# Antibody mutations against a putative pre-16S rRNA nuclease

The binder, an antibody Fv, covers a surface where helices of the target lie beside a short strand and an adjoining loop, mixing hydrophobic side chains with polar and acidic ones. The target is a putative pre-16S rRNA nuclease from the Terrabacteria group. Nothing here is measured: all structures and effects on binding are computed.

Target: MRILGIDYGNKRVGIAVSDALGWTAQPLTTLKQQGHQKLLAEIKEYIEKYQVEKIVVGMPYSMDGSRGKRAEITQAFINFLENNLAIPVEIQDERLTTSQAENILLEADLSRKDRKDVIDKVAAALILQSYLDLNN

Starting binder: VH: QVQLKESGPGLVQPSQTLSLTCTVSGFWNTFTILNWVRQATGRGLEWMGGVRYSGKVAYNSALKSRLTITRDTSKSQVFLKMHSLQSEDTATYYCARISYLYADLPGSIDAWGQGTTVTVSS VL: DIQMTQSPASLSASLGETVTIECRASEDISNYLAWYQQKPGKSPQLLIYNANKLVTGVPSRFSGSGSGTQYSLKINSLQSEDVASYFCQHAPVQSLTFGGGTKLELK

Computed backbone of the complex, before any changes:
Amino acid sequence: MRILGIDYGNKRVGIAVSDALGWTAQPLTTLKQQGHQKLLAEIKEYIEKYQVEKIVVGMPYSMDGSRGKRAEITQAFINFLENNLAIPVEIQDERLTTSQAENILLEADLSRKDRKDVIDKVAAALILQSYLDLNN
Amino acid sequence: QVQLKESGPGLVQPSQTLSLTCTVSGFWNTFTILNWVRQATGRGLEWMGGVRYSGKVAYNSALKSRLTITRDTSKSQVFLKMHSLQSEDTATYYCARISYLYADLPGSIDAWGQGTTVTVSS
Amino acid sequence: DIQMTQSPASLSASLGETVTIECRASEDISNYLAWYQQKPGKSPQLLIYNANKLVTGVPSRFSGSGSGTQYSLKINSLQSEDVASYFCQHAPVQSLTFGGGTKLELK
């Protein structure tokens, strides 16, 4: 069972995919944020290519109330996916994923430019890996 | 730069429980699996099991009934407990790392500890 | 469970020779295969992952090839420091399986 992980951002959308056994998540690509319809078309291509059976979207919960707007924007995207896809869409808490992605990329000794180019898909992989560890 | 160091008793008696510790220097993270692999003198390598950063564990089915692997991320340590030791459990025990962030599907061990030799006296 | 059969179990060769070590899987493993070198008294070290990808710092005289159920490790122009045991491994995340090993010695 392959699962697709999504880090839904304002400018970029990170995509990750699981292995066929649902044990590991790996970064797949980073997409430009160009609206729900265009993103849906791109996501449908990955669903078909990898025979994805489930989508997991990171939810940016906030403890101080200043982050509620991102969560509402993300929920609207999730609702859009649910209305336009036949496979389940589930939510994963993402509050630690960006700082973890930065630390992991620093350990890999990537340049600042290379880190910027990949951080969103690594964050998507962290979201998906957290989901897999909790549910498999 | 990643270093793995095994520690534990060198000699144990049959039927006793083996307890080993692997201490990891450097970062370990969500994309890291720490494994125990053993090797009897002059023989092949046997995977025993592995633990993810989350604490989720996979075991070799042949050893599962007497084997427990745990971890403490705050101390960067992974533990092995194996019950009902027999002379056939005499081996060098390795701590071994899988890192899969940038590899096509994982499973390759990219770092090994020096190993600790355990003798089960007959 | 997947079984890995490695041959030969031991091998003697002269400096400068080309040697090949074989690894056969009981089913198609789709290039999820690694090769390790273990020098006498030392821990194993990864040489090759994904069947044919050389780890940074490993000499280019080492190469991996194969697909499906048949894989090979090749050492061109054998050097004295290549005296070691070599292991193949089916490398999924779970249920790691090693070949029986090949002990390489100089004539």

Numbering runs sequentially along each chain, without a standard antibody scheme. Binder residues are marked heavy-chain or light-chain. Each candidate is compared with the parent sequence, meaning the best design so far.

## Candidate 1

Does heavy-chain Ala103→Phe gain or lose affinity relative to the parent sequence?

Prediction: Neither; affinity is about the same, and the parent stays.

In CDR-H3, the alanine hydrogen-bonds through its backbone to target Gln26. Phenylalanine only grazes that residue, while heavy-chain Tyr102 gains packing against target Ala108. The loss and gain may offset each other.

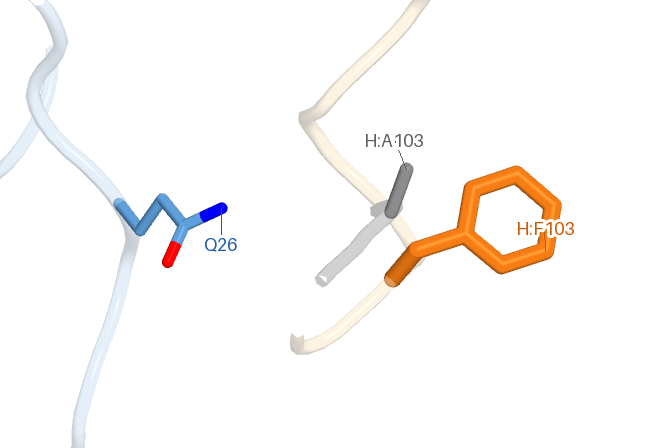
Heavy-chain Ala103→Phe beside target Gln26, with the old side chain gray, the new one orange and target residues blue. Each close-up shows one of several predicted models, with close polar atoms joined by dashes; some don't hold up in repeat predictions, and the text doesn't count them.

## Candidate 2

Imagine a binder differing from the parent sequence only by heavy-chain Tyr102→Asp. How would its affinity compare?

Prediction: Lower affinity, so the tyrosine stays.

This CDR-H3 tyrosine brushes target Ala108, Leu110, Val118 and Val122. With aspartate, the complex cannot be modelled confidently. A charge probably suits these nonpolar neighbours poorly, since they offer nothing to replace its hydrogen bonds to water.

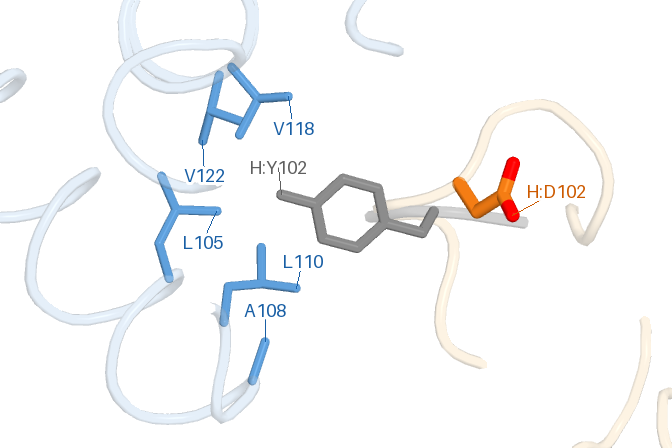
Heavy-chain Tyr102→Asp with target Leu105, Ala108, Leu110, Val118 and Val122.

## Candidate 3

Should heavy-chain Val57→Ala be considered a downgrade from the parent sequence?

Prediction: No, an upgrade, and it becomes the parent.

Neither side chain at this CDR-H2 position keeps a steady hold on the target, so the contacts do not explain the gain.

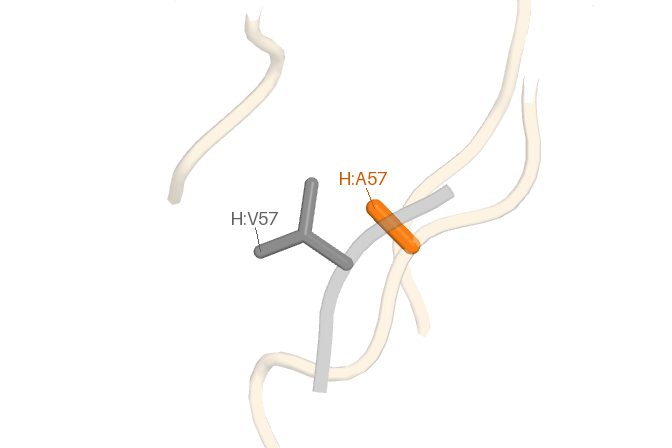
Heavy-chain Val57→Ala, with no target residue close enough to draw.

## Candidate 4

Does affinity rise or fall with heavy-chain Pro106→Glu?

Prediction: It falls sharply, and the proline stays.

In the parent, this proline only skims target Gln26, yet glutamate leaves the binder without a reliable placement. So light a contact hardly explains the loss. Proline restricts the backbone and may hold CDR-H3 in shape; the added charge could also be unwelcome.

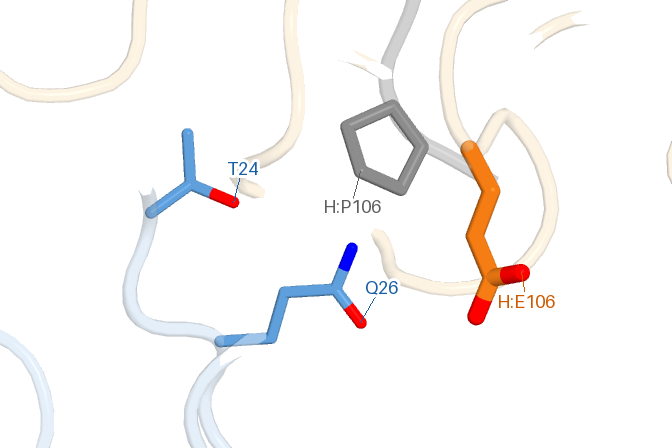
Heavy-chain Pro106→Glu near target Thr24 and Gln26.

## Candidate 5

Suppose the only mutation is heavy-chain Tyr100→Pro. How does affinity compare with the parent's?

Prediction: Much lower affinity; the parent is unchanged.

This CDR-H3 tyrosine rests against target Thr24 and hydrogen-bonds to target Gln129 and, through its backbone, to target Gln26. The proline variant yields no trustworthy arrangement. Proline has neither a polar side chain nor a backbone NH, so it probably cannot sustain those bonds and may also distort the loop.

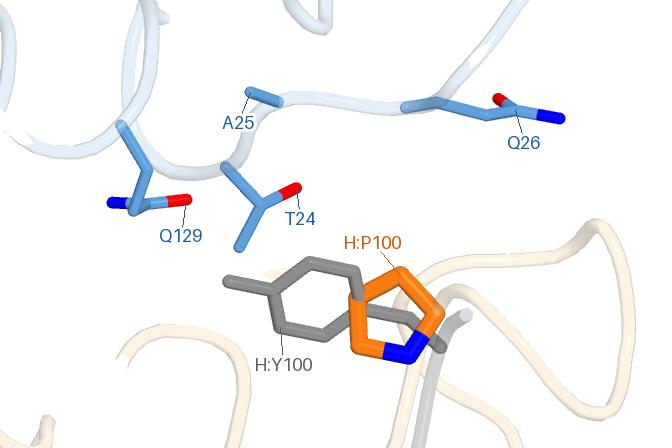
Heavy-chain Tyr100→Pro with target Thr24, Ala25, Gln26 and Gln129.

## Candidate 6

Is heavy-chain Phe31→Leu a step down from the parent sequence?

Prediction: Yes, a large downgrade, and it is discarded.

The CDR-H1 phenylalanine sits against target Ile104, Ala125 and Leu126, a hydrophobic patch on the helices. With leucine, the binder's position becomes uncertain. Hydrophobicity alone seems insufficient: the patch probably needs the ring's reach and flat shape.

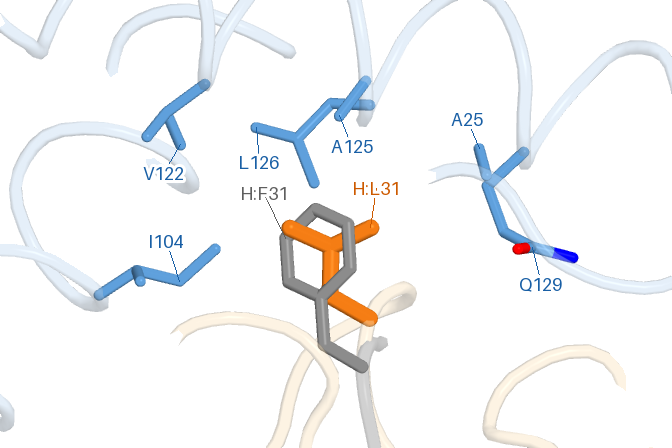
Heavy-chain Phe31→Leu among target Ile104, Val122, Ala125 and Leu126.

## Candidate 7

Do heavy-chain Ile33→Leu, heavy-chain Lys56→Tyr and light-chain Val93→Phe together gain or lose affinity?

Prediction: They lose a great deal, and none is kept.

In the parent, heavy-chain Ile33 of CDR-H1 has no steady target contact. Heavy-chain Lys56 of CDR-H2 touches target Asn136 and hydrogen-bonds to its backbone, and light-chain Val93 of CDR-L3 lies against target Thr24. The variant has no dependable binding geometry. The new rings might crowd the interface, but no single mutation can be blamed.

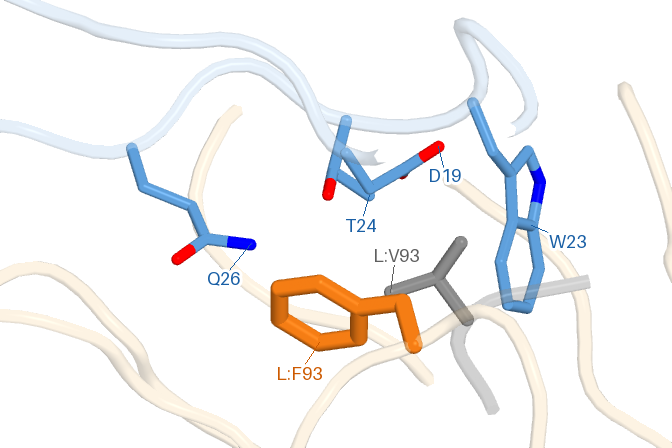
Light-chain Val93→Phe with target Asp19, Trp23, Thr24 and Gln26.

## Candidate 8

Picture the parent sequence with heavy-chain Tyr100→Thr. Where does its affinity stand?

Prediction: Lower than the parent's, so tyrosine remains.

Threonine keeps the contact with target Thr24 but loses the hydrogen bonds to target Gln26 and Gln129. Heavy-chain Leu101 meanwhile trades target Pro27 for Ile104. Threonine has a hydroxyl but probably lacks tyrosine's reach. As with proline, the result suggests that those hydrogen bonds matter.

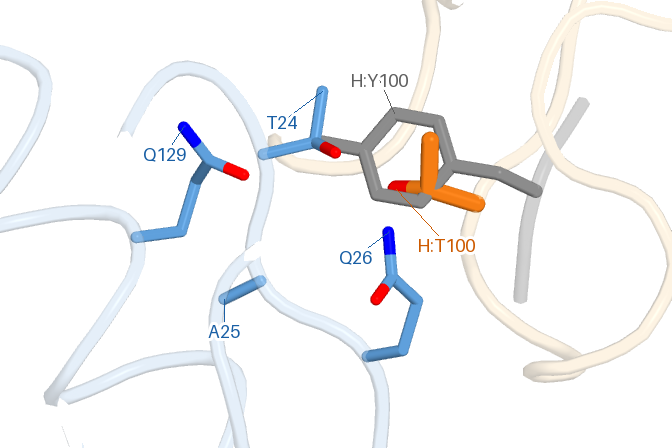
Heavy-chain Tyr100→Thr with target Thr24, Ala25, Gln26 and Gln129.

## Candidate 9

Would heavy-chain Arg52→Leu count as a downgrade?

Prediction: No, an improvement, and it is carried forward.

This CDR-H2 arginine lies against target Trp23, hydrogen-bonds to its backbone and forms a salt bridge with target Asp133. Leucine retains only the packing. Heavy-chain Tyr100 gains contact with target Ala25, while heavy-chain Leu101 loses target Pro27. A nonpolar neighbour may suit the tryptophan better, as polar bonds do not always repay the cost of stripping water from a charge.

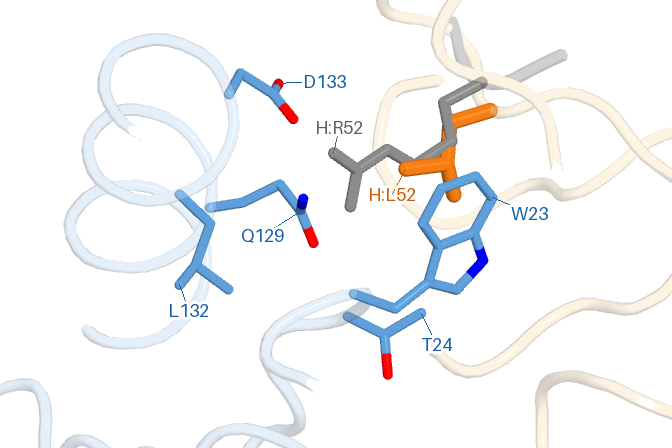
Heavy-chain Arg52→Leu with target Trp23, Thr24, Gln129, Leu132 and Asp133.

## Candidate 10

Does heavy-chain Lys56→Arg gain or lose affinity against the parent sequence?

Prediction: It gains affinity and becomes the parent.

The lysine touches target Trp23 and Asn136, hydrogen-bonding to the latter's backbone. Arginine stays against Trp23, bonds instead to the backbone of target Gly22, and forms a salt bridge with target Asp133. Its broad guanidinium group can serve several partners at once, which may explain the gain.

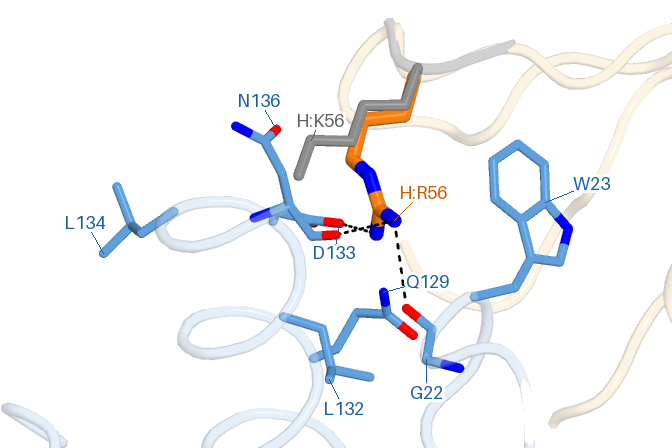
Heavy-chain Lys56→Arg with target Gly22, Trp23, Asp133 and Asn136.

## Candidate 11

Imagine combining heavy-chain Ala58→Gly, heavy-chain Ser99→Asn and light-chain Gln94→Met. How would affinity compare?

Prediction: Higher affinity, and all three mutations join the parent sequence.

In CDR-L3, methionine settles against target Trp23, which glutamine only brushes in the parent. In CDR-H2, glycine largely gives up alanine's contact with that tryptophan. Heavy-chain position 99, in CDR-H3, has no steady target contact either way. Light-chain Val93 loses Trp23, and heavy-chain Arg56 loses its salt bridge to target Asp133, so that bridge seems dispensable. Methionine's flexible, nonpolar side chain plausibly suits the tryptophan ring, but its contribution is not isolated.

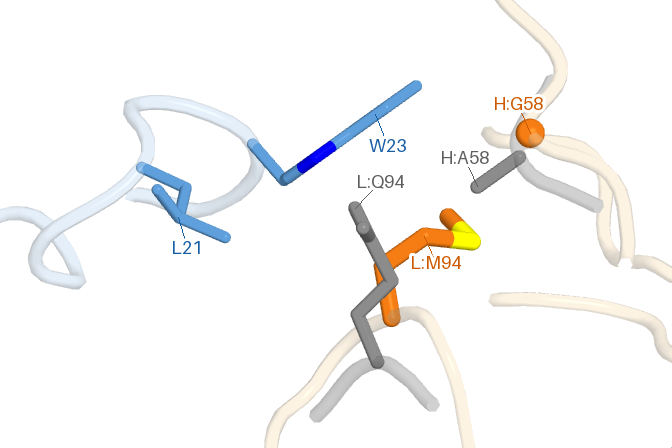
Light-chain Gln94→Met and heavy-chain Ala58→Gly beside target Leu21 and Trp23.

## Candidate 12

Should heavy-chain Ala57→Leu be regarded as a downgrade?

Prediction: No, essentially a lateral move; alanine stays.

Both side chains only graze target Trp23, and light-chain Val93 regains its packing there. Since the larger leucine does about as well, alanine's earlier advantage over valine is unlikely to be a simple matter of size.

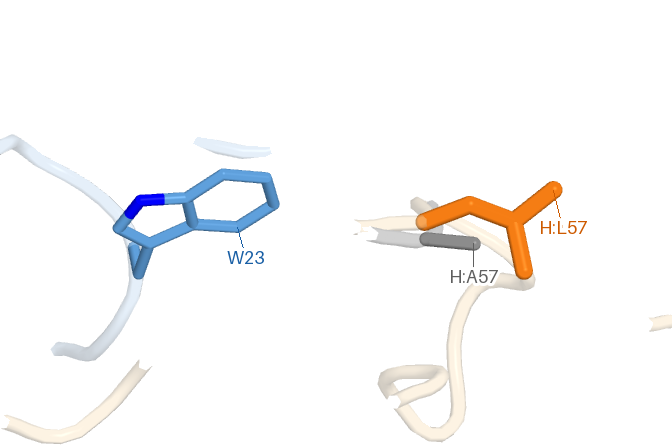
Heavy-chain Ala57→Leu near target Trp23.

## Candidate 13

Is affinity gained or lost when heavy-chain Phe31→Tyr, Ile33→Ser and Leu52→Val are combined?

Prediction: Much is lost, and the parent stands.

In the parent, heavy-chain Phe31 nestles among target Pro27, Ile104, Val122, Ala125 and Leu126. Heavy-chain Ile33 skims target Thr24, and heavy-chain Leu52 meets target Trp23. The variant cannot be placed with confidence. A hydroxyl in the hydrophobic patch could be costly, as could shortening the other side chains, but these effects cannot be separated.

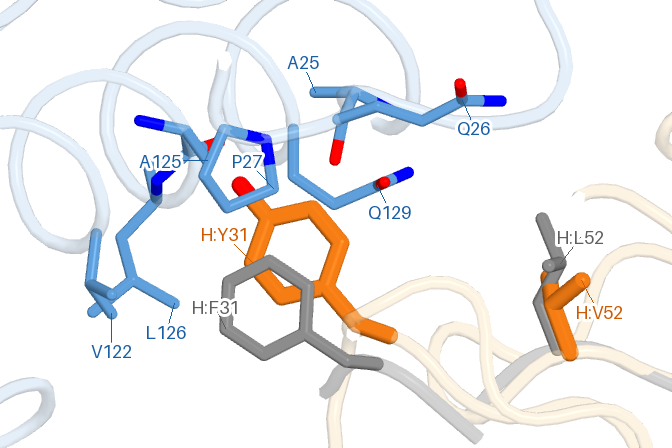
Heavy-chain Phe31→Tyr and Leu52→Val, laid onto the parent's pose, with target residues including Pro27, Val122, Ala125 and Leu126.

## Candidate 14

If the binder differs from the parent sequence only by heavy-chain Ala103→Ile, how does its affinity compare?

Prediction: Roughly unchanged, so alanine stays.

In this parent, the alanine has no steady target contact, and isoleucine only brushes target Gln26, Pro27 and Leu28. As with phenylalanine, extra bulk here seems to find little to grip.

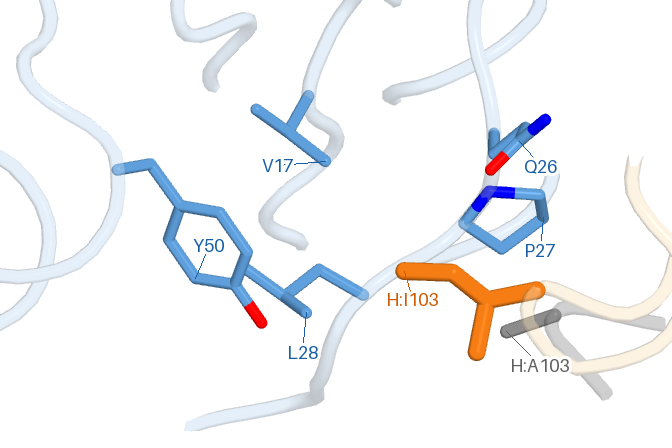
Heavy-chain Ala103→Ile with target Val17, Gln26, Pro27, Leu28 and Tyr50.

## The best design and what the target wants

Candidate 11 is the best overall, predicted to bind far better than the starting design and with a confidently modelled interface. It carries heavy-chain Arg52→Leu, Lys56→Arg, Val57→Ala, Ala58→Gly and Ser99→Asn, plus light-chain Gln94→Met.

Final binder: VH: QVQLKESGPGLVQPSQTLSLTCTVSGFWNTFTILNWVRQATGRGLEWMGGVLYSGRAGYNSALKSRLTITRDTSKSQVFLKMHSLQSEDTATYYCARINYLYADLPGSIDAWGQGTTVTVSS VL: DIQMTQSPASLSASLGETVTIECRASEDISNYLAWYQQKPGKSPQLLIYNANKLVTGVPSRFSGSGSGTQYSLKINSLQSEDVASYFCQHAPVMSLTFGGGTKLELK

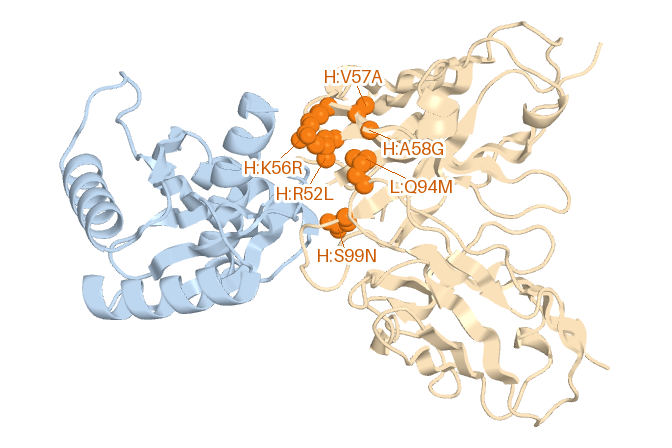
The final complex, with the target pale blue, the binder pale orange and side chains that differ from the start as orange spheres.

The predictions favor phenylalanine at heavy-chain 31 for the hydrophobic patch around target Ile104, Ala125 and Leu126. They favor tyrosine at heavy-chain 100, lying along target Thr24 to Gln26 and hydrogen-bonding to Gln129. Heavy-chain Phe27, Asn29, Thr30 and Leu101 also cover the helices, and heavy-chain Ser54 bonds to target Asp133, though none of these is varied.

Around target Trp23, the predictions favor nonpolar leucine at heavy-chain 52 and arginine at heavy-chain 56, which reaches the target's loop backbone. Light-chain Met94 fits there too, but is supported only as part of a combination.

Extra bulk at heavy-chain 103, or leucine for alanine at heavy-chain 57, brings no clear predicted benefit. The predictions argue against shrinking heavy-chain Phe31 or Tyr100, putting aspartate at heavy-chain 102 beside nonpolar target residues, and exchanging heavy-chain Pro106 for glutamate.